# Reshaping a helical minibinder against an N-acetyltransferase domain

The surface this minibinder covers on its target, an N-acetyltransferase domain-containing protein, is a mix of loops and short helical stretches, with aromatic side chains scattered among acidic ones. The binder lays its first helix across this patch, while its second helix reaches an acidic loop. Every structure and binding outcome here is a computational prediction, with nothing measured.

Target sequence: MELRRPRLADKKAVLDMMTEFEKFQSPHDGGFWDTENFVYEDWLESNQEQEMGINLPEGWVPAIQLVAFSEKGQAVGFLNLRLRLSNFLLEEGGHIGYSIRPSERGKGYAKETLRQGLQVAKEKNIKKALVTCSVNNPASRAVILANGGIFEDARNGVERYWIEVANE

Starting binder sequence: VTKRELYNAQKKLHLTKNQFKKFLRRAKKSGKKDTPKVKKTERRFKRRLRRLEQRYERLKEELDAQQKV

Here is the predicted structure of the unmutated complex.
Amino acid sequence: MELRRPRLADKKAVLDMMTEFEKFQSPHDGGFWDTENFVYEDWLESNQEQEMGINLPEGWVPAIQLVAFSEKGQAVGFLNLRLRLSNFLLEEGGHIGYSIRPSERGKGYAKETLRQGLQVAKEKNIKKALVTCSVNNPASRAVILANGGIFEDARNGVERYWIEVANE
Amino acid sequence: VTKRELYNAQKKLHLTKNQFKKFLRRAKKSGKKDTPKVKKTERRFKRRLRRLEQRYERLKEELDAQQKV
């Protein structure tokens, strides 16, 4: 599995994943798109703008949009790495939002996606990453704990965990 | 109304505004800005943006009212 920025050539793989999320009416985190008028190339440009911190709504922060690809080249998940914490992100959103497409769940991709996302956070000098899950989401909790999550508290039905990403 | 609902409404509004801006830029570059197909899509975007703006403003007002007590 490789977690990386999506490229133009990944269009079919990413669209297939997005279609599966929509078909299953599956909640998702770590990526977002508009179903009615989606243009992949525009999404890629918006991802670059988000990473550079330009054209963002007031109060939003720069973020890196990543996609997890299997060894077969299938897109299996999203991860969004926020480079700073706004008030909302500190309370509920965290540094990292991620999700795995429904058909690829239960195969260890979520744990590996978070693990690789934490390495990208380390490269961006995030020494301690906030990662969160709903109190009602035991699968997400298990993934966070498996990546070394230390529980801090719960706010508004969201459990908040800190992960030490680097010792220096 | 929750802070998460407001956050998601703002995100969807922002995404749609950016899609519209990029759609118009692309239509201008292709020389198709005045075709019926582009005009129809433009009207659809404007209608959708009105709905999303109204939803965002409504949620913001409700949340502000809840926090004043």

Each variant is built from, and compared with, the current lead, which is initially the starting binder.

## L15K/K22S

What happens when binder L15, resting against the target's F32 and W33, becomes lysine, while K22, which touches target D42 and E45 and pairs with E49, becomes serine?

Predicted binding is greatly reduced. No reliable bound arrangement emerges, so the cause is uncertain. A charge beside the aromatic rings and a much shorter side chain at 22 could both contribute.

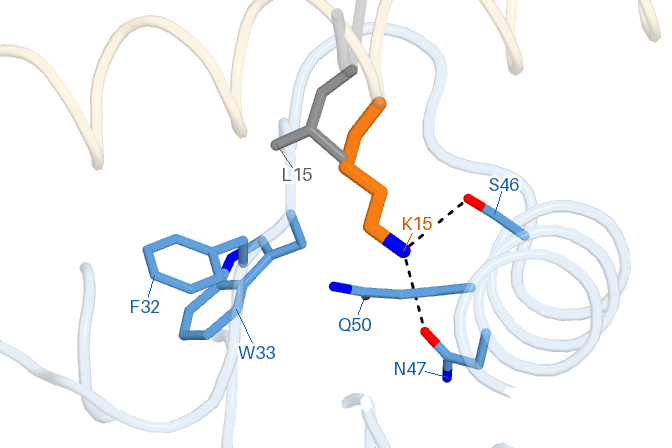
L15K near target F32 and W33, with the old side chain in gray, the new one in orange and target residues in blue. Throughout, dashed lines are the polar contacts of just the one model drawn; the description keeps to bonds found in a majority of the models.

## Y7L/R48H

Binder Y7 leans on target F88, and R48 forms salt bridges with target D34 and E36. How do leucine and histidine compare?

The variant underperforms in silico. L7 touches target W60 and F88, while H48 hydrogen-bonds to D34 without the charge pairing. Neighboring contacts also shift, leaving neither replacement clearly responsible.

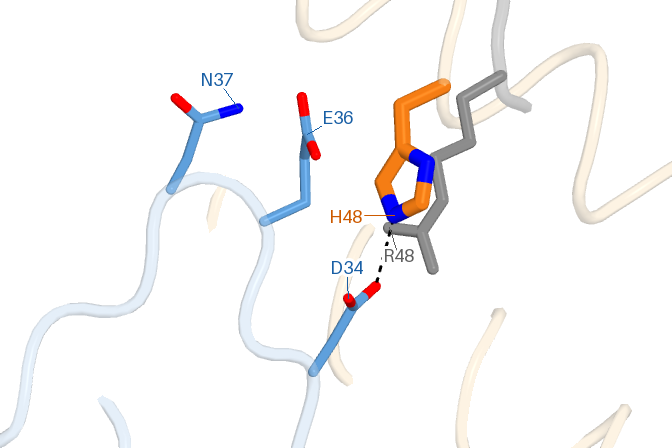
R48H beside target D34, E36 and N37.

## R4L/F45V

Binder R4 lies against target F88 and pairs with E92, while F45 meets target N37. What do two aliphatic replacements do?

They are predicted to be damaging. L4 and V45 still reach F88 and N37, but the E92 salt bridge disappears, as does binder L15's contact with target W33. The lost charge pair is a plausible cause, though untested alone.

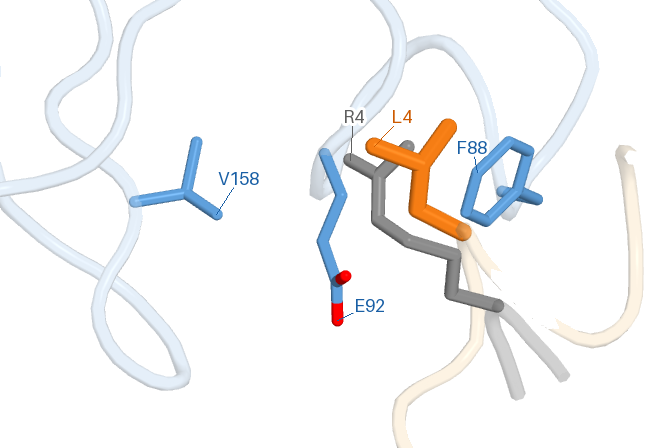
R4L with target F88, E92 and V158.

## K11E/R48Q

What if binder K11, lying against target F32 and W60, reverses its charge, and R48, paired with target D34 and E36, turns neutral?

Predicted binding is essentially unchanged. E11 touches the same rings, suggesting that the side chain's carbon stem matters more than its charge. Q48 hydrogen-bonds to target D34, E36 and N37, which may make up for the salt bridges.

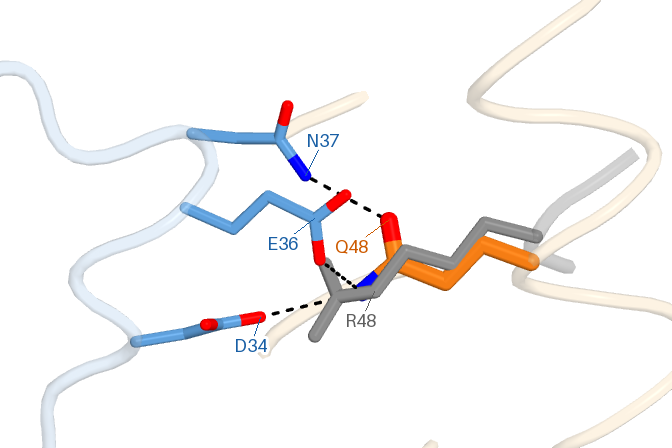
R48Q beside target D34, E36 and N37.

## H14Q/R48S

Binder H14 nestles against target L56, P57 and W60 and hydrogen-bonds to the N55 backbone. What follows when it becomes glutamine and R48, the partner of target D34 and E36, becomes serine?

The pair is expected to reduce affinity. Q14 retains only P57, and S48 hydrogen-bonds only to E36. Both sites lose contact, and binder R51's new salt bridge to E36 apparently cannot compensate.

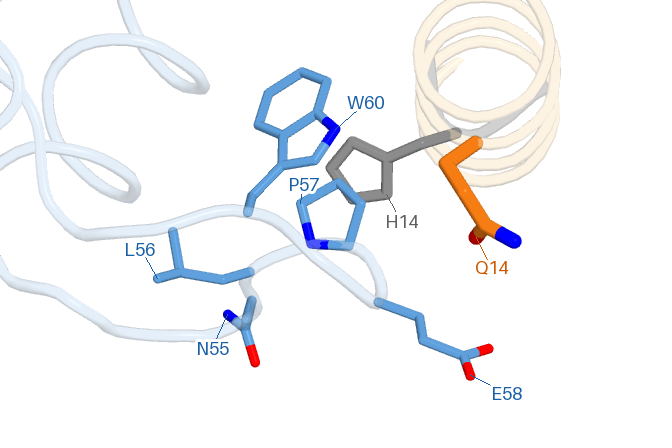
H14Q with target N55, L56, P57 and W60.

## K22F

Binder K22 runs along target D42 and E45 and forms a salt bridge with E49. How does phenylalanine fare among these acids?

It outperforms lysine in silico and becomes the current lead. F22 gives up the salt bridge but stays against D42 and E45, where its broad ring may cover their carbon stems better. Elsewhere, binder Q10 gains contact with target P57, and binder Q19 touches target N37 and hydrogen-bonds to the E36 backbone.

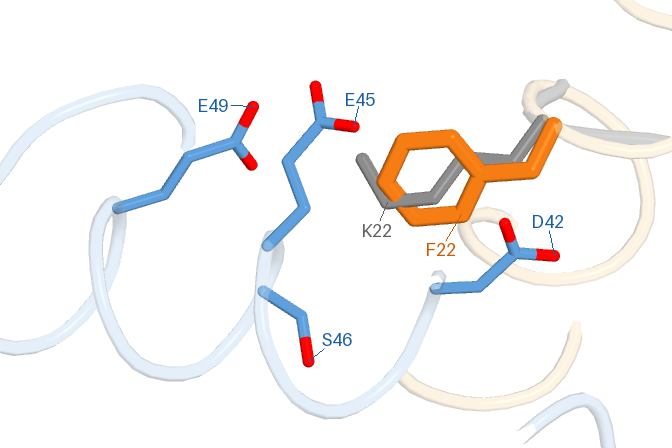
K22F with target D42, E45, S46 and E49.

## K12S

In the current lead, binder K12 forms a salt bridge with target D34. What does serine do here?

The replacement is predicted to be tolerated, with no clear gain, so the lead stands. S12 makes no consistent contact with the target. The salt bridge seems dispensable, perhaps because water competes for these charges.

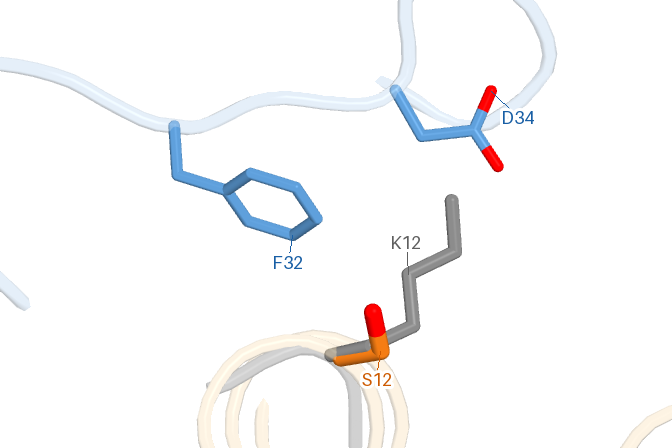
K12S near target F32 and D34.

## F45Y

Binder F45, on the second helix, rests against target N37. Does adding a hydroxyl change anything?

Predicted binding stays about the same, and the lead keeps phenylalanine. Y45 meets N37 too, and its hydroxyl finds no hydrogen-bond partner on the target, so the two rings probably do the same job.

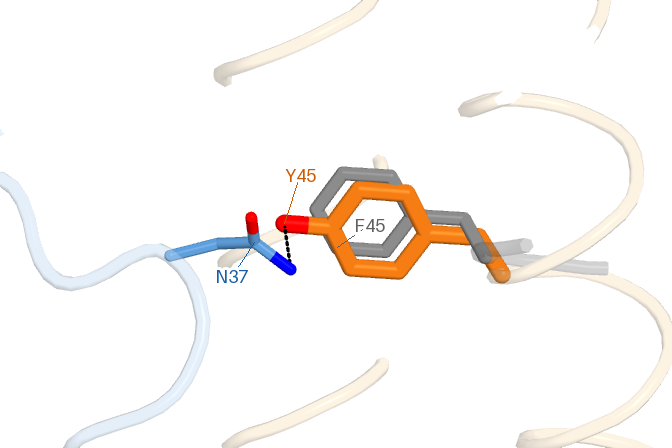
F45Y against target N37.

## K11L/L15V

Binder K11 touches target F32 and W60, and L15 touches F32 and W33. What comes of leucine and valine at these positions?

The pair is predicted to be neutral and is not carried forward. L11 keeps both aromatic contacts, again suggesting that this position needs no particular charge. The shorter V15 reaches only F32, which appears sufficient in this combination.

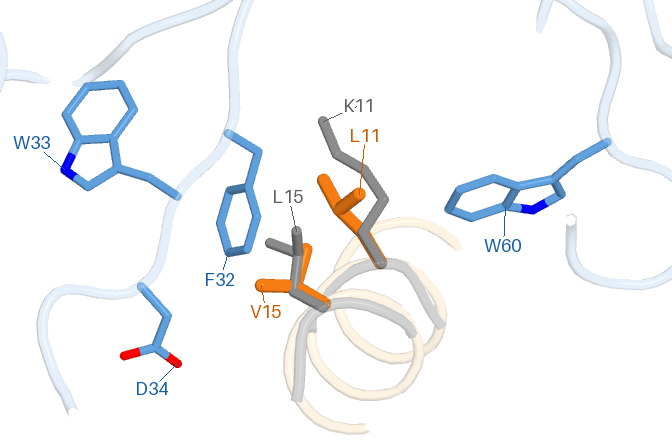
K11L and L15V with target F32, W33 and W60.

## K3D/F22L

Binder K3 touches target F88 and pairs with E91, while F22 covers target D42 and E45. How do aspartate and leucine perform?

The variant is predicted to diminish binding. D3 puts a negative charge near target E92, L22 reaches only D42, and binder Q19 loses its hold on target E36 and N37. Repulsion, poorer coverage or both could be responsible.

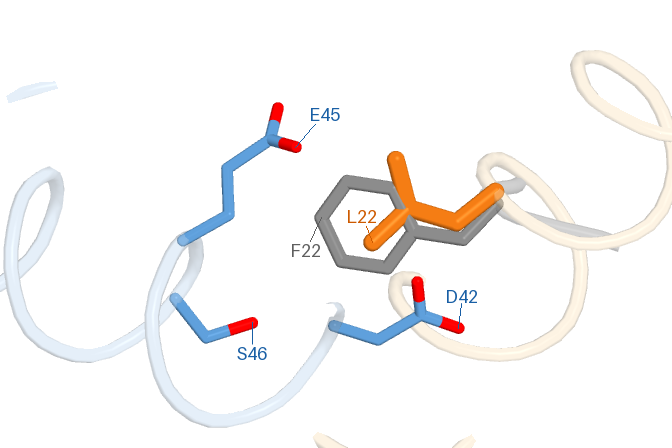
F22L with target D42, E45 and S46.

## R4N/F22K

What if binder R4, the partner of target F88 and E92, becomes asparagine, while F22, against target D42 and E45, returns to lysine?

Predicted binding is reduced. N4 only grazes the target, and K22 recovers its salt bridge with E49. The result fits the earlier preference for phenylalanine, and weaker contact at position 4 may add to the cost.

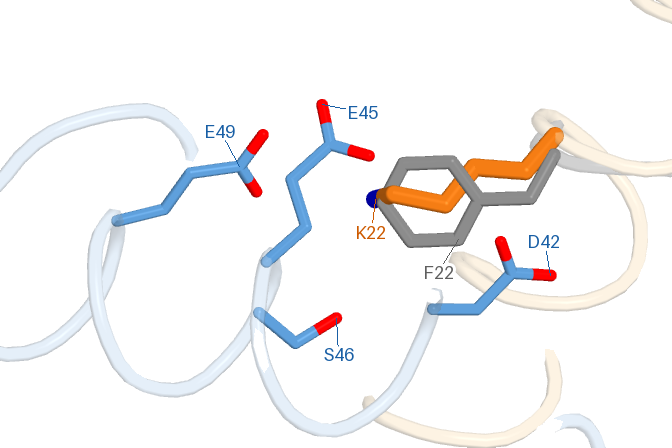
F22K with target D42, E45 and E49.

## R4A/F22L

Binder R4 holds target F88 and E92, and F22 lies over target D42 and E45. What is the effect of alanine and leucine?

This variant underperforms badly in silico. A4 touches F88 but cannot pair with E92. L22 contacts both D42 and E45 this time, yet binder Q19 again loses its contacts and K12 its salt bridge. Smaller side chains at two separate sites may loosen the whole helix.

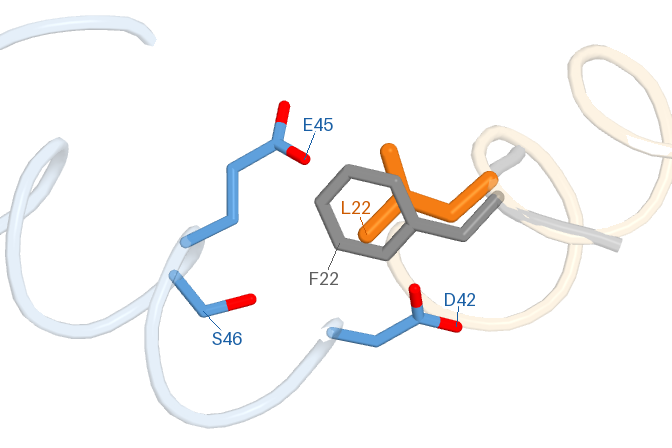
F22L beside target D42 and E45.

## H14L/F22A

In the current lead, binder H14 sits against target P57 and W60, and F22 against D42 and E45. What happens with leucine and alanine instead?

The pair is predicted to be severely damaging. L14 loses W60, A22 loses E45, and binder Q19 lets go of the target loop. Flat rings probably suit both sites, though their shares of the loss cannot be separated.

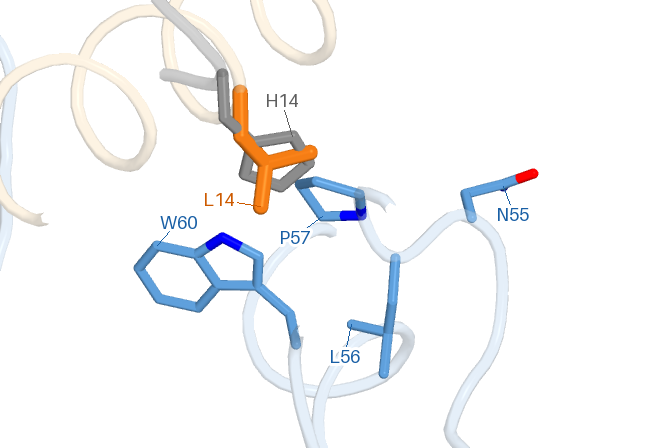
H14L with target P57 and W60.

## K3Q/K11R

Binder K3 contacts target F88 and E91, and K11 lies against target F32 and W60. How do glutamine and arginine compare?

Together they are expected to enhance affinity, and both join F22 in the current lead. Q3 merely brushes F88, while R11 touches the same rings as lysine did. Arginine's flat, charged tip may suit aromatic faces, but the contacts do not explain the gain or assign it to either replacement.

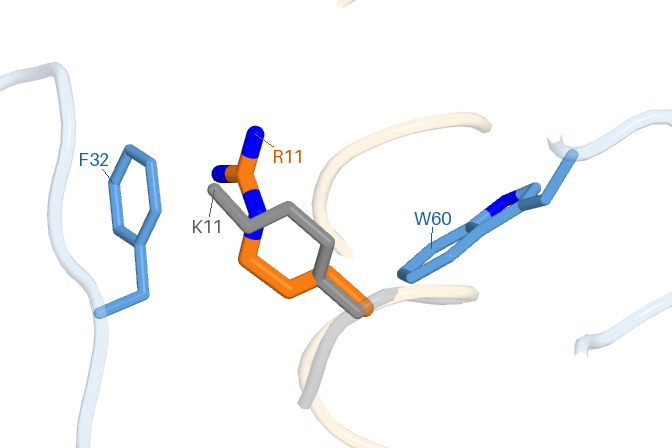
K11R with target F32 and W60.

## R4D/R26Q

Binder R4 touches target F88 and pairs with E92, while R26 touches target V39 and pairs with D42. What do aspartate and glutamine bring?

Predicted binding falls sharply, and the modelled complex is too uncertain to show contacts. Neither new residue can form those salt bridges, and D4 would probably face repulsion from E92.

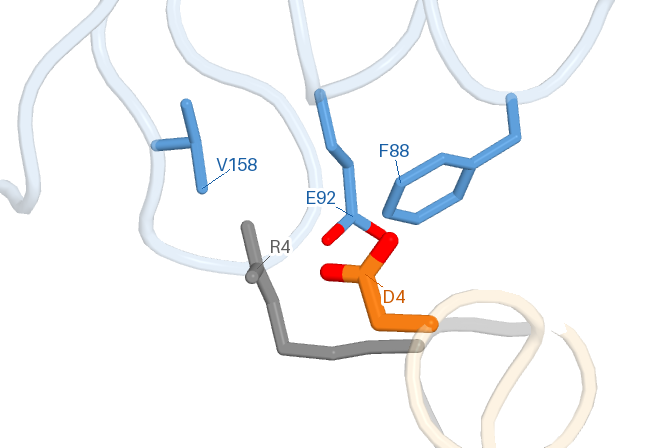
R4D near target F88, E92 and V158, with the variant laid onto the earlier design's pose.

## K21R/R48K

Binder K21 forms a salt bridge with target E49, and R48 with target D34 and E36. Does it matter which basic residue goes where?

The swap is predicted to be advantageous and becomes the current lead. R21 and K48 keep the same partners. Subtle differences in reach or geometry may help, but the contacts offer no clear explanation.

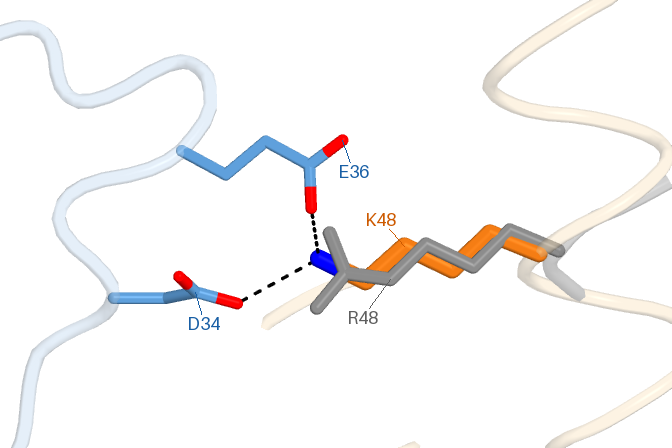
R48K with target D34 and E36.

## The resulting design

The best design overall carries K3Q/K11R/K21R/F22 changes of charge and shape together with the swap at position 48; relative to the start, it is K3Q/K11R/K21R/K22F/R48K. Its modelled interface is confident, and its predicted binding is greatly improved.

Final binder sequence: VTQRELYNAQRKLHLTKNQFRFFLRRAKKSGKKDTPKVKKTERRFKRKLRRLEQRYERLKEELDAQQKV

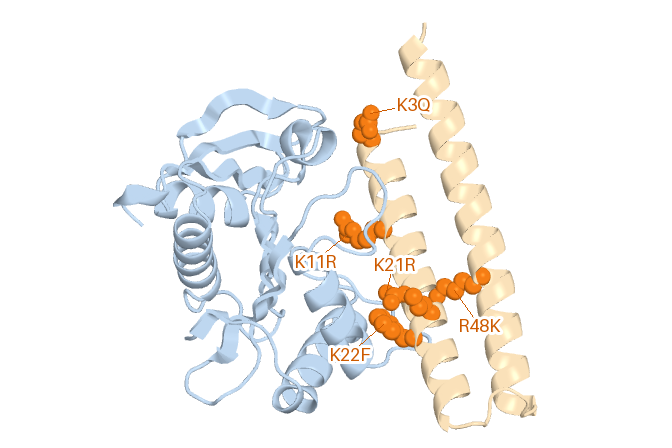
The whole final complex, with the target in pale blue, the binder in pale orange and side chains that differ from the start as orange spheres.

## What this target wants

The predictions favor a first helix that covers the target's aromatic residues. Binder Y7, Q10, R11, H14 and L15 lie across target F32, W33, P57, W60 and F88. Position 11 accepts varied side chains with a carbon stem, position 15 appears to suit a hydrophobic one, and position 14 is best left as histidine. The clearest single preference is phenylalanine over lysine at binder position 22, despite its acidic surroundings.

Around these, the predictions favor basic residues facing the target's acids: binder R4 with E92, R21 with E49, R25 with E45, R26 with D42, and K48 with D34 and E36. Glutamine can also serve at 48, position 45 takes phenylalanine or tyrosine, and the salt bridges from positions 3 and 12 appear optional.

They argue against replacing R4 or H14, shrinking F22, putting lysine at 15, or placing aspartate near target E92. These warnings all come from paired replacements, so the cost of each alone remains uncertain.